Reading a Nanobody Interface on Aca2, Variant by Variant

The most distinctive residue of this site on Aca2, an anti-CRISPR-associated protein from Gammaproteobacteria, was a methionine on a helix, greasy and flexible, with polar and charged residues close by. The binder was a nanobody, a single antibody domain that touches its target mainly through three loops, CDR1, CDR2 and CDR3. Every structure and every gain or loss described here was computed with a structure prediction model, and no experiment has confirmed any of it.

Target, Aca2: MTHYELQALRKLLMLEVSEAAREIGDVSPRSWQYWESGRSPVPDDVANQIRNLTDMRYQLLELRTEQIEKAGKPIQLNFYRTLDDYEAVTGKRDVVSWRLTQAVAATLFAEGDVTLVEQGGLTLE
Starting nanobody: DVQLVESGGGLVQPGGSLRLSCAASESLSGIVLMAWYRQGPGEQRELVAVILNNYLELYADSVKGRFTISRDNAKNMVYLLMSNLRPEDTAVYYCNRYNRDPWGQGTQVTVSS

In silico complex, binder last:
């Protein structure tokens, strides 16, 4: 995995550098930035984990697209602006889960499949 | 490489329950995704459940509402609680780091009257 590919996948998952460093790399933000800059090679374990998260994002997108098509109507999805909002609705305090949920909702909105709401919409699980 | 050892399979009647266990050779801390797969006779290995950290879960449609994935990082364990088992759940079940080598031996689950 190249340093550009690492950065691209982190951004696709909507993770900040500090979040990816802690949750995926178990390292400081500075160490993660060394990987993204090309100063240090991306560890194979980190590369595999971020690829797997990206694949999970795709599987969630497929699942939601099928649900939306079966509904036959515009769907409203919750967009959790903060981790606190995500936890308040889902009972789950997990940064990677929250960011993955944001990434899926944003993509479905951008594709015209859903509208976004703060509360009262469909929860992505 | 993390070695994974599945256990808890067996013969069970339709409607019964089993709890599968997966022991990891190394700490599960820092392993974001863990999954269960299954392979029936002559079939390809299929994804059954995924857990992201200890929180976000994804299930195959065929097992939704009947199966629960969980993990205990302190014990280096991943679990699959199977309830209301059906004959079509008969397979070898594998724990994995989300379609990543190496694979364990798996544990056989047989659902039969």
């Amino acid at each position: 995995m190249t340093h550009y590919e690492l950065q691209a996948l982190r951004k696709l998952l909507m993770l900040e550098v500090s979040e990816a460093a802690r949750e995926i790399g178990d390292v400081s933000p500075r160490s993660w930035q060394y990987w993204e800059s090309g100063r240090s090679p991306v560890p194979d374990d980190v590369a595999n984990q971020i690829r797997n998260l990206t694949d999970m994002r795709y599987q969630l997108l497929e699942l939601r697209t099928e649900q939306i098509e079966k509904a036959g109507k515009p769907i409203q999805l919750n967009f959790y602006r903060t981790l606190d909002d995500y936890e308040a609705v889902t009972g789950k305090r997990d940064v990677v889960s929250w960011r993955l949920t944001q990434a899926v909702a944003a993509t479905l909105f951008a594709e015209g499949d859903v509208t976004l709401v703060e509360q009262g919409g469909l929860t992505l699980e | 490489d993390v070695q994974l050892v599945e256990s808890g399979g067996g013969l069970v009647q339709p409607g019964g329950s089993l709890r599968l266990s997966c022991a990891a050779s190394e700490s599960l801390s820092g392993i974001v995704l863990m999954a269960w797969y299954r392979q029936g006779p002559g079939e390809q290995r299929e994804l059954v459940a995924v857990i992201l950290n200890n929180y976000l879960e994804l299930y195959a449609d065929s097992v939704k509402g009947r199966f629960t994935i969980s993990r205990d990082n302190a014990k280096n364990m991943v679990y699959l609680l199977m309830s209301n088992l059906r004959p079509e759940d008969t397979a070898v079940y594998y724990c994995n780091r989300y379609n990543r080598d190496p694979w364990g031996q798996g544990t056989q689950v047989t659902v039969s009257s």

Numbering ran sequentially along each chain, not by an antibody scheme. The methionine was the target's Met56. In the starting design the binder's Leu33, Val50, Leu52, Leu56 and Tyr98 all lay against it. Around this greasy center, binder Asn53 hydrogen-bonded to target Asp94, the backbones of Gly30 and Val32 hydrogen-bonded to target Gln49, and binder Arg97 and Arg100 formed salt bridges with target Asp45. This design was the first incumbent. Each variant below was compared with the incumbent of its moment.

The first variant carried aspartate in place of Asn53, tyrosine in place of Leu58 and leucine in place of Tyr98. It was predicted to bind far worse, and the incumbent stayed. Asn53 had bonded to target Asp94, Leu58 had covered Leu60, and Tyr98 had packed on Asn52, Asp55 and Met56 with a hydrogen bond to Asp55. The model found no placement it could trust for the new side chains. One likely contributor was like charge, since the swap at 53 set an aspartate before Asp94.

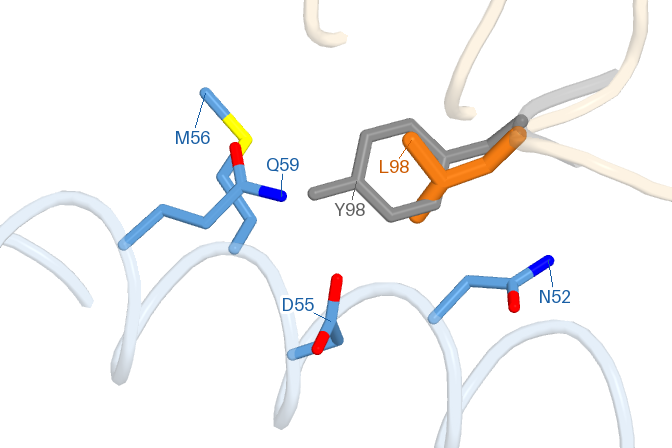
Leucine in place of Tyr98, laid onto the earlier design's pose, with the old side chain gray, the new one orange and target residues Asn52, Asp55, Met56 and Gln59 blue. Only one of the repeated predictions is pictured each time, with dashes for its possible hydrogen bonds; some don't hold up in repeat predictions, and the text doesn't count them.

The second variant combined tryptophan in place of Val32, isoleucine in place of Arg97 and methionine in place of Arg100. The set was computed to be strongly unfavorable and was dropped. Val32 had packed on target Leu53, while both arginines had paired with Asp45. No reliable pose emerged for the replacements. The two CDR3 swaps removed the positive charges facing Asp45, which probably hurt, though the tryptophan may have contributed too.

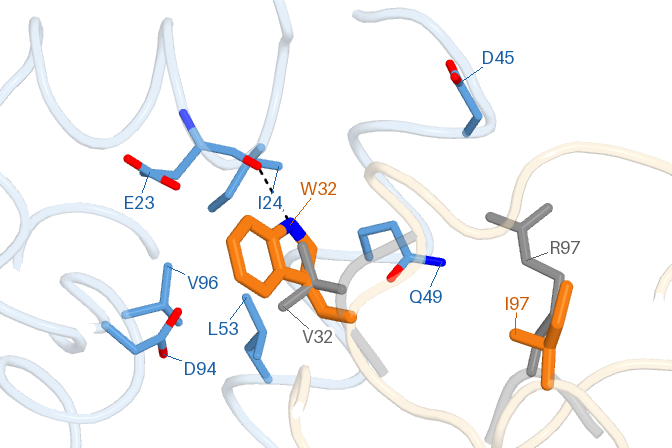
Tryptophan in place of Val32 and isoleucine in place of Arg97, shown with target residues including Ile24, Asp45, Gln49 and Leu53.

Next came tyrosine in place of Leu52, glycine in place of Tyr55 and methionine in place of Leu58. This variant, too, was predicted to bind far worse, so nothing was carried forward. Leu52 had sat among Leu53, Met56 and Val96 of the target, Tyr55 had packed on Lys92 and Asp94, and Leu58 had covered Leu60. The prediction was too uncertain to show what replaced those contacts. A bulkier, more polar tyrosine at 52 may have suited the greasy surroundings poorly.

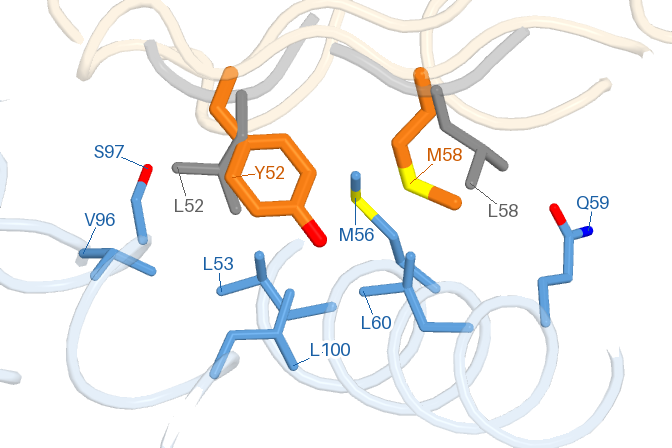
Tyrosine in place of Leu52 and methionine in place of Leu58, laid onto the earlier design's pose, near target residues Leu53, Met56, Leu60 and Val96.

The fourth variant had isoleucine in place of Val32 and asparagine in place of Leu56. It was computed to be far less favorable than the incumbent, which remained. Leu56 had packed on target Met56, Ser97 and Glu125, and Val32 on Leu53. Neither new side chain could be placed with confidence. While position 56 lay against Met56, a polar asparagine plausibly gave up useful greasy contact, but the pair was not separated.

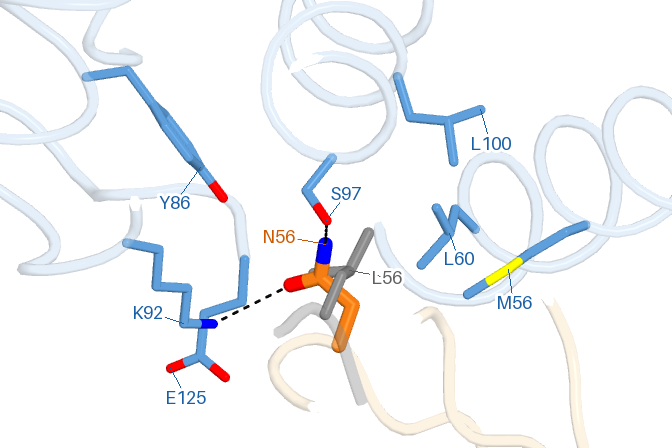
Asparagine in place of Leu56, with target residues including Met56, Ser97 and Glu125.

The fifth variant brought phenylalanine in place of Ile31, proline in place of Val32 and arginine in place of Tyr98. Its predicted binding was far worse, and the incumbent held. Ile31 had made only light contact with target Gln49. Val32 had supplied a backbone hydrogen bond to Gln49, and Tyr98 had packed on Asn52, Asp55 and Met56. With no dependable pose and three swaps at once, the cause stayed open.

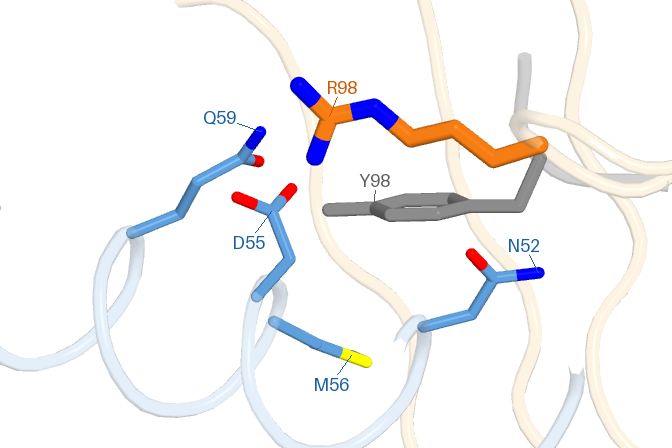
Arginine in place of Tyr98, laid onto the earlier design's pose, beside target residues Asn52, Asp55, Met56 and Gln59.

The sixth variant carried isoleucine in place of Val32, valine in place of Leu52 and isoleucine in place of Leu58. It was predicted to bind better and became the new incumbent, with all three swaps kept. Ile32 held the backbone hydrogen bond to target Gln49 and reached Ile24 as well as Leu53. Val52 left Leu53 and Met56 but stayed on Val96 and met Leu100, while Ile58 touched Met56 as well as Leu60. The extra greasy bulk at 32 may have helped, but the trio shared the credit.

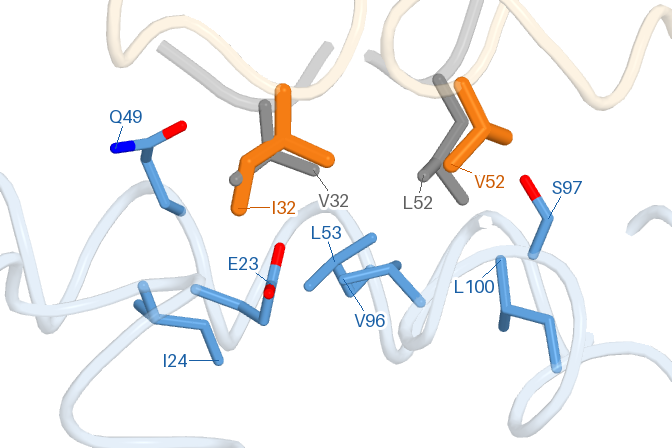
Isoleucine in place of Val32 and valine in place of Leu52, with target residues including Ile24, Gln49, Leu53 and Val96.

On that design, the seventh variant tried leucine in place of Ile32, methionine in place of Val52 and lysine in place of Leu56. The combination was computed to be highly unfavorable, and it was set aside. Leu56 had by then moved off Met56 and contacted target Ser97 and Glu125, while Val52 lay on Val96 and Leu100. The model could not settle the new arrangement. The longer methionine may have been too large for the place valine filled, though this remains a guess.

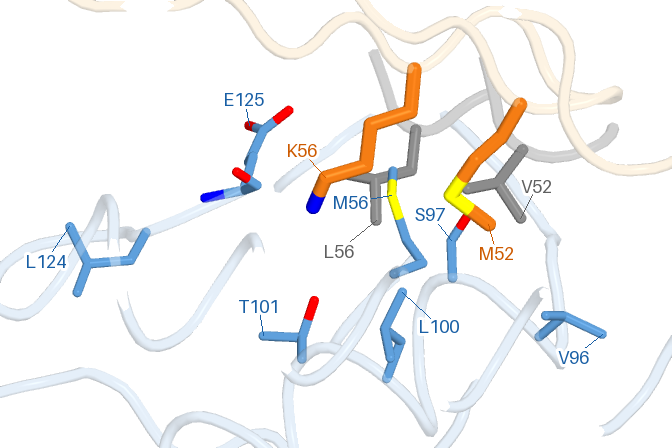
Lysine in place of Leu56 and methionine in place of Val52, with target residues including Val96, Ser97, Leu100 and Glu125.

The eighth variant had arginine in place of Gly30, threonine in place of Tyr55 and glycine in place of Tyr98. It was predicted to bind better, and all three swaps entered the new incumbent. Arg30 kept the backbone hydrogen bond to target Gln49, while its side chain bonded to the backbone of Ile24 and formed salt bridges with Asp26 and Asp45. Thr55 gave up Lys92 packing but stayed on Asp94, and its backbone bonded to Lys92. Gly98 surrendered most of the tyrosine's contacts, yet binder Tyr37 gained a hydrogen bond to Gln59 and Leu47 reached Met56. Arginine's positive charge beside two acids was a plausible benefit, not an isolated one.

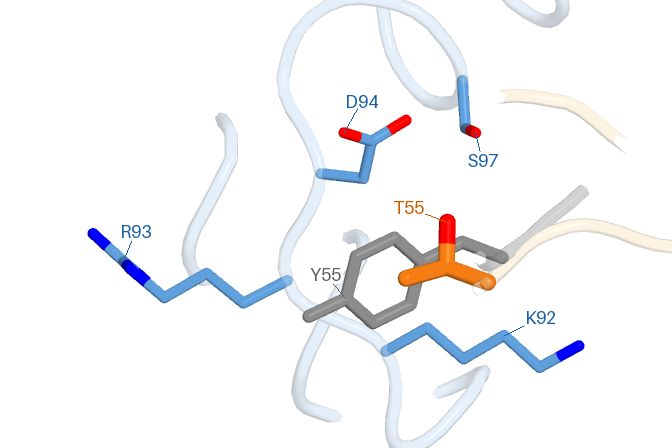
Threonine in place of Tyr55, near target residues Lys92, Arg93, Asp94 and Ser97.

The ninth variant put valine in place of Leu33, glutamine in place of Gly98 and leucine in place of Asn99. It was computed to be unfavorable, and the incumbent stayed. Val33 kept Met56 but lost Leu53, and binder Leu47 also came away from Met56. Gln98 packed on target Asn52 and Leu99 on Gln59, so contacts were gained as well. The smaller valine probably covered less of the greasy surface.

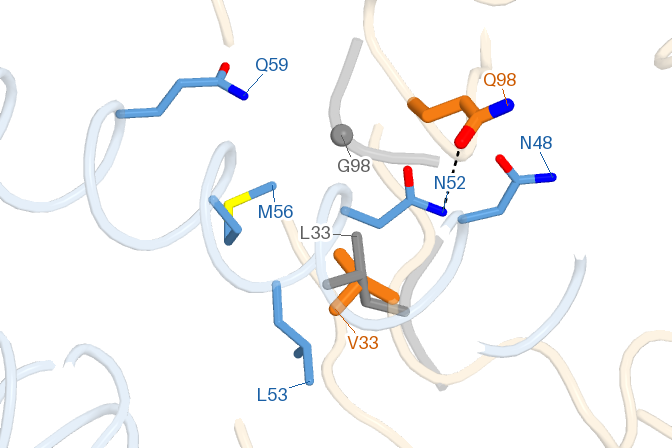
Glutamine in place of Gly98 and valine in place of Leu33, with target residues including Asn52, Leu53, Met56 and Gln59.

Then came lysine in place of Arg30, phenylalanine in place of Val50 and leucine in place of Ile58. Predicted binding was worse, so none of the three was kept. Lys30 retained only the backbone hydrogen bond to Gln49, losing the bond to Ile24's backbone and the salt bridges with Asp26 and Asp45. Phe50 still covered Met56, and Leu58 traded Leu124 for Leu63 while keeping Leu60. The lost charge pairing at 30 was a likely factor, even though lysine is also positive.

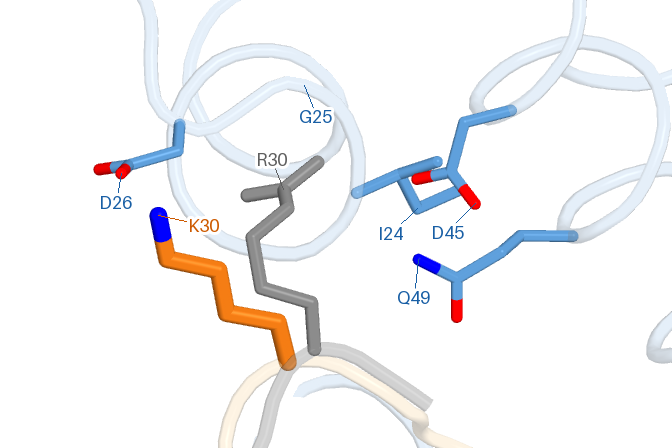
Lysine in place of Arg30, with target residues Ile24, Gly25, Asp26, Asp45 and Gln49.

The eleventh variant paired leucine in place of Val52 with tyrosine in place of Thr55. It was computed to be less favorable than the incumbent, which was retained. Leu52 packed on target Leu100 instead of Val96 and Ser97. Tyr55 kept the contacts of threonine and added packing on Lys92, yet the pair still lost ground. The larger leucine may have fitted less well beside Val96.

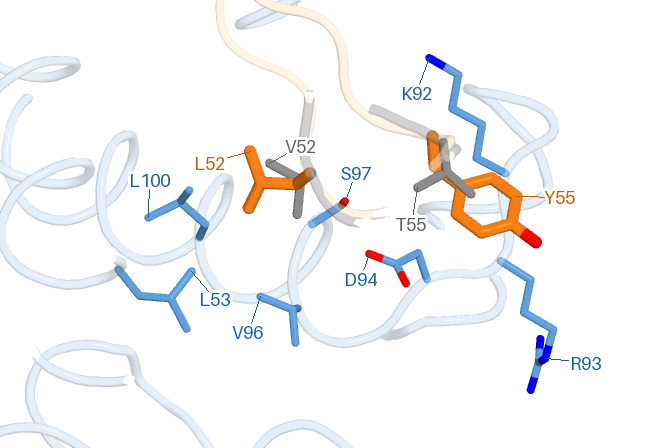
Tyrosine in place of Thr55 and leucine in place of Val52, with target residues including Lys92, Asp94, Val96 and Leu100.

Another variant carried threonine in place of Ile32, arginine in place of Thr55 and lysine in place of Arg100. It was predicted to bind far worse and was not adopted. Ile32 had been packed among target Ile24, Gln49, Leu53 and Val96, and Arg100 had by now formed a salt bridge with Asp55. The new side chains had no trustworthy placement. Polar threonine was probably a poor match for the greasy residues around position 32.

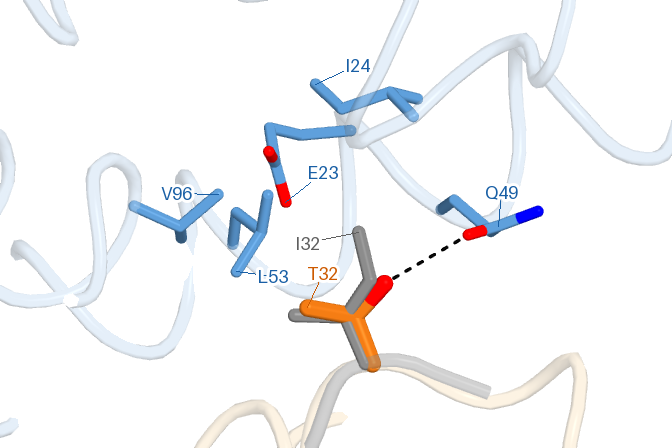
Threonine in place of Ile32, with target residues including Ile24, Gln49, Leu53 and Val96.

The thirteenth variant had valine in place of Ile32, leucine in place of Val52 and arginine in place of Thr55. The result was computed to be far less favorable, and the incumbent stood. Val32 kept the backbone bond to Gln49 and packing on Val96 but lost Ile24 and Leu53. Leu52 touched only Ser97, while Arg55 kept the contacts of threonine. Elsewhere, Arg30 lost its bond to Ile24's backbone and binder Lys64 its bond to Glu125's backbone. Valine's smaller size at 32 may explain part of the loss.

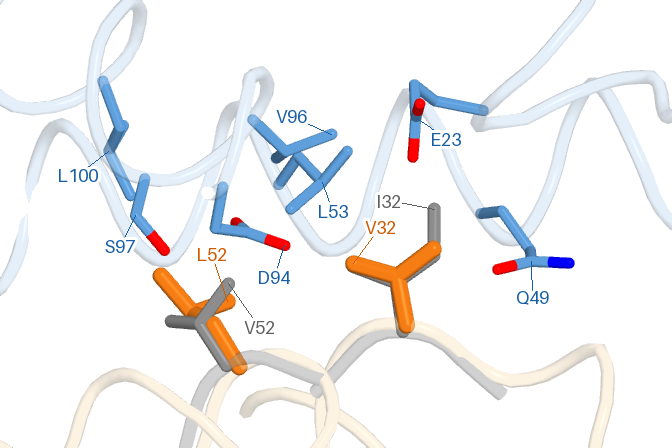
Valine in place of Ile32 and leucine in place of Val52, with target residues including Gln49, Leu53, Val96 and Ser97.

The next variant brought lysine in place of Arg30, tyrosine in place of Leu33 and tryptophan in place of Asn53. It was predicted to bind far worse, leaving the incumbent unchanged. Tyr33 actually gained a hydrogen bond to the backbone of target Asn52 and kept Leu53 and Met56. Lys30, however, barely reached Gln49, and Trp53 lost the hydrogen bond to Asp94. A large, mostly nonpolar ring probably suited that acid less well than compact, polar asparagine.

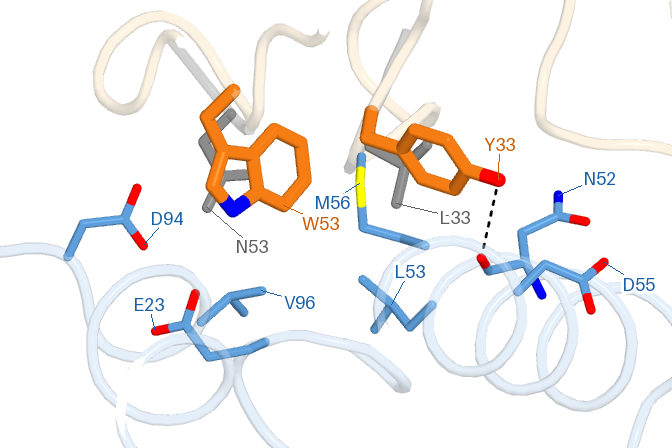
Tyrosine in place of Leu33 and tryptophan in place of Asn53, with target residues including Asn52, Leu53, Met56 and Asp94.

The fifteenth variant joined serine in place of Arg30 to leucine in place of Val50. It was computed to be unfavorable, and both swaps were left behind. Ser30 kept the backbone hydrogen bond to Gln49 but none of arginine's side-chain bonds to Ile24, Asp26 and Asp45. Leu50 stayed on Met56 and added Leu60, which did not rescue the pair. Serine's lack of charge was the likelier weakness.

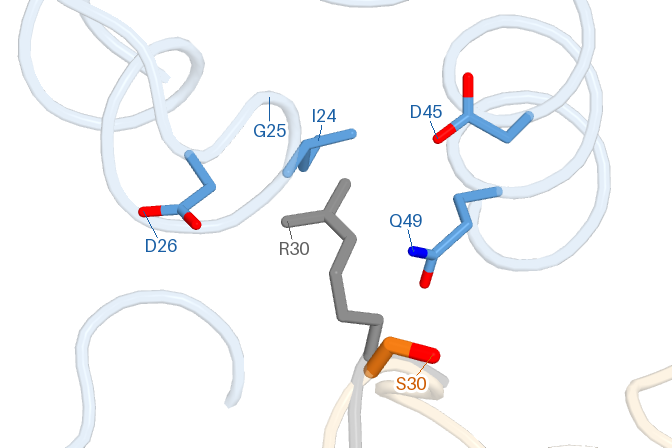
Serine in place of Arg30, with target residues Ile24, Gly25, Asp26, Asp45 and Gln49.

After that came threonine in place of Val52 and glutamine in place of Arg97. Predicted binding was far worse, and the incumbent remained. Thr52 gained a hydrogen bond to target Ser97 but lost its packing on Val96. Gln97, like the arginine, made only light contact. Arg30 also lost its backbone bond to Gln49, and Asn53 its contacts with Asp94. A polar side chain at 52 was probably a poor trade for greasy contact.

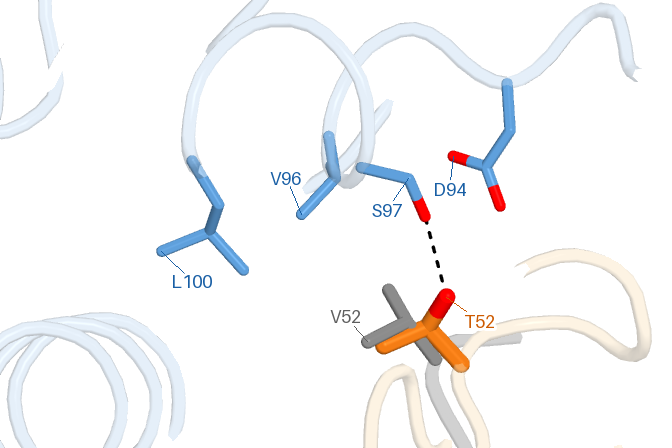
Threonine in place of Val52, with target residues Asp94, Val96, Ser97 and Leu100.

The seventeenth variant set glycine in place of Ile32 and histidine in place of Gly98. It was computed to be far less favorable, and neither swap was carried forward. Ile32 had filled the space among Ile24, Leu53 and Val96, whereas Gly98 had only grazed Met56 and Gln59. No firm pose was predicted. Glycine has no side chain to fill that greasy space, a probable cause, though histidine's share is unknown.

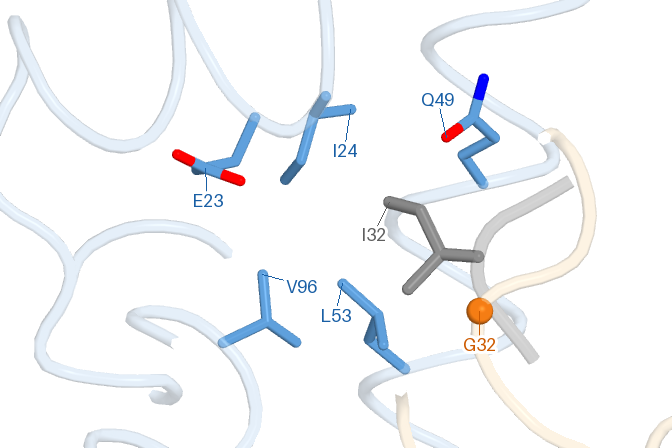
Glycine in place of Ile32, with target residues including Ile24, Gln49, Leu53 and Val96.

The eighteenth variant carried asparagine in place of Leu56 and serine in place of Asn99. It was predicted to bind better and became the incumbent with both swaps. Asn56 hydrogen-bonded to target Ser97 and packed on it, giving up Glu125. Ser99 made only light contact with Asn52, Asp55 and Gln59. Some contacts elsewhere were lost, including Lys64's bond to Glu125's backbone. A polar side chain facing Ser97 was a plausible gain. The same asparagine had failed in the fourth variant, when position 56 still lay on Met56, so its setting and its partners mattered.

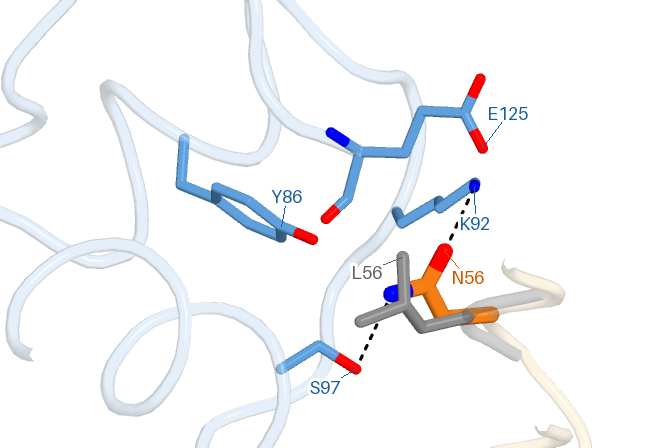
Asparagine in place of Leu56, with target residues Tyr86, Lys92, Ser97 and Glu125.

The nineteenth variant had valine in place of Ile31, threonine in place of Asn53 and proline in place of Ser99. It was computed to be unfavorable, and the incumbent stayed. Val31 still brushed Gln49, Thr53 still hydrogen-bonded to Asp94, and Pro99 gained packing on Asp55. Leu33 even added Asn52. These contacts do not explain the loss.

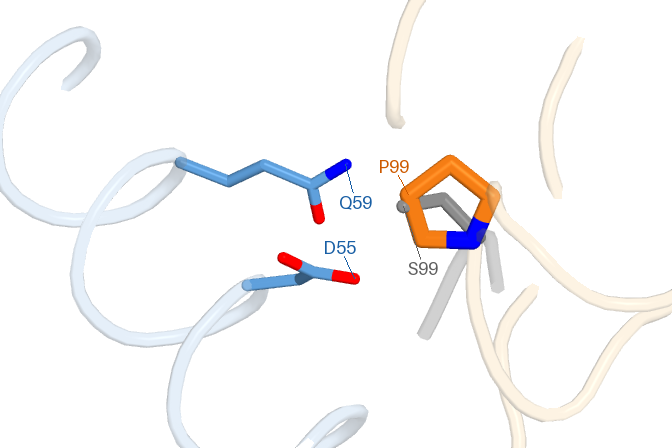
Proline in place of Ser99, with target residues Asp55 and Gln59.

The overall best was therefore the eighteenth variant, predicted to bind far better than the starting design.

Final nanobody: DVQLVESGGGLVQPGGSLRLSCAASESLSRIILMAWYRQGPGEQRELVAVIVNNTNEIYADSVKGRFTISRDNAKNMVYLLMSNLRPEDTAVYYCNRGSRDPWGQGTQVTVSS

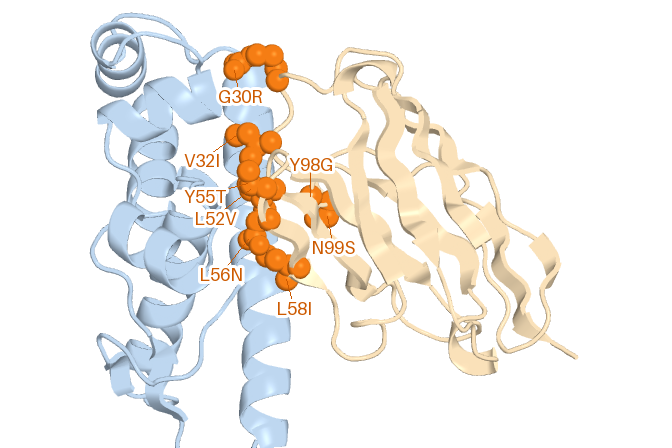
The whole final complex, with the target pale blue, the binder pale orange and the side chains that differ from the start shown as orange spheres.

What did this target want from a binder? The predictions favored a greasy core with polar and charged contacts around it. Position 32 carried much of that core. Isoleucine there packed on target Ile24, Leu53 and Val96 while its backbone bonded to Gln49, and variants with smaller, polar or differently shaped replacements all fell back. Leucine at 33 and valine at 50 covered Met56, and isoleucine at 58 covered Leu60. At 52, compact valine on Val96 was favored, and variants with larger leucine or methionine, or polar threonine, did worse.

Around the core, asparagine at 53 suited Asp94, and aspartate, which repeats the target's charge, is best avoided there. Threonine at 55 also bonded to Asp94 in the final model. Asparagine at 56 suited Ser97 once that position had left Met56. Arginine at 30 outlasted lysine and serine; its final side-chain bond was to Gly25's backbone rather than to the nearby acids. Arginine at 100 paired with Asp55, so a positive charge there is worth keeping. Glycine at 98 was kept although it made little contact, and variants that refilled the position with glutamine or histidine lost ground.

These lessons carry a common doubt: every variant changed more than one residue, so no single swap was proved decisive. The predictions favor keeping greasy side chains of modest size in the core, small polar ones near Asp94 and Ser97, and arginine at 30 and 100. They also warn that added contacts alone did not guarantee better predicted binding.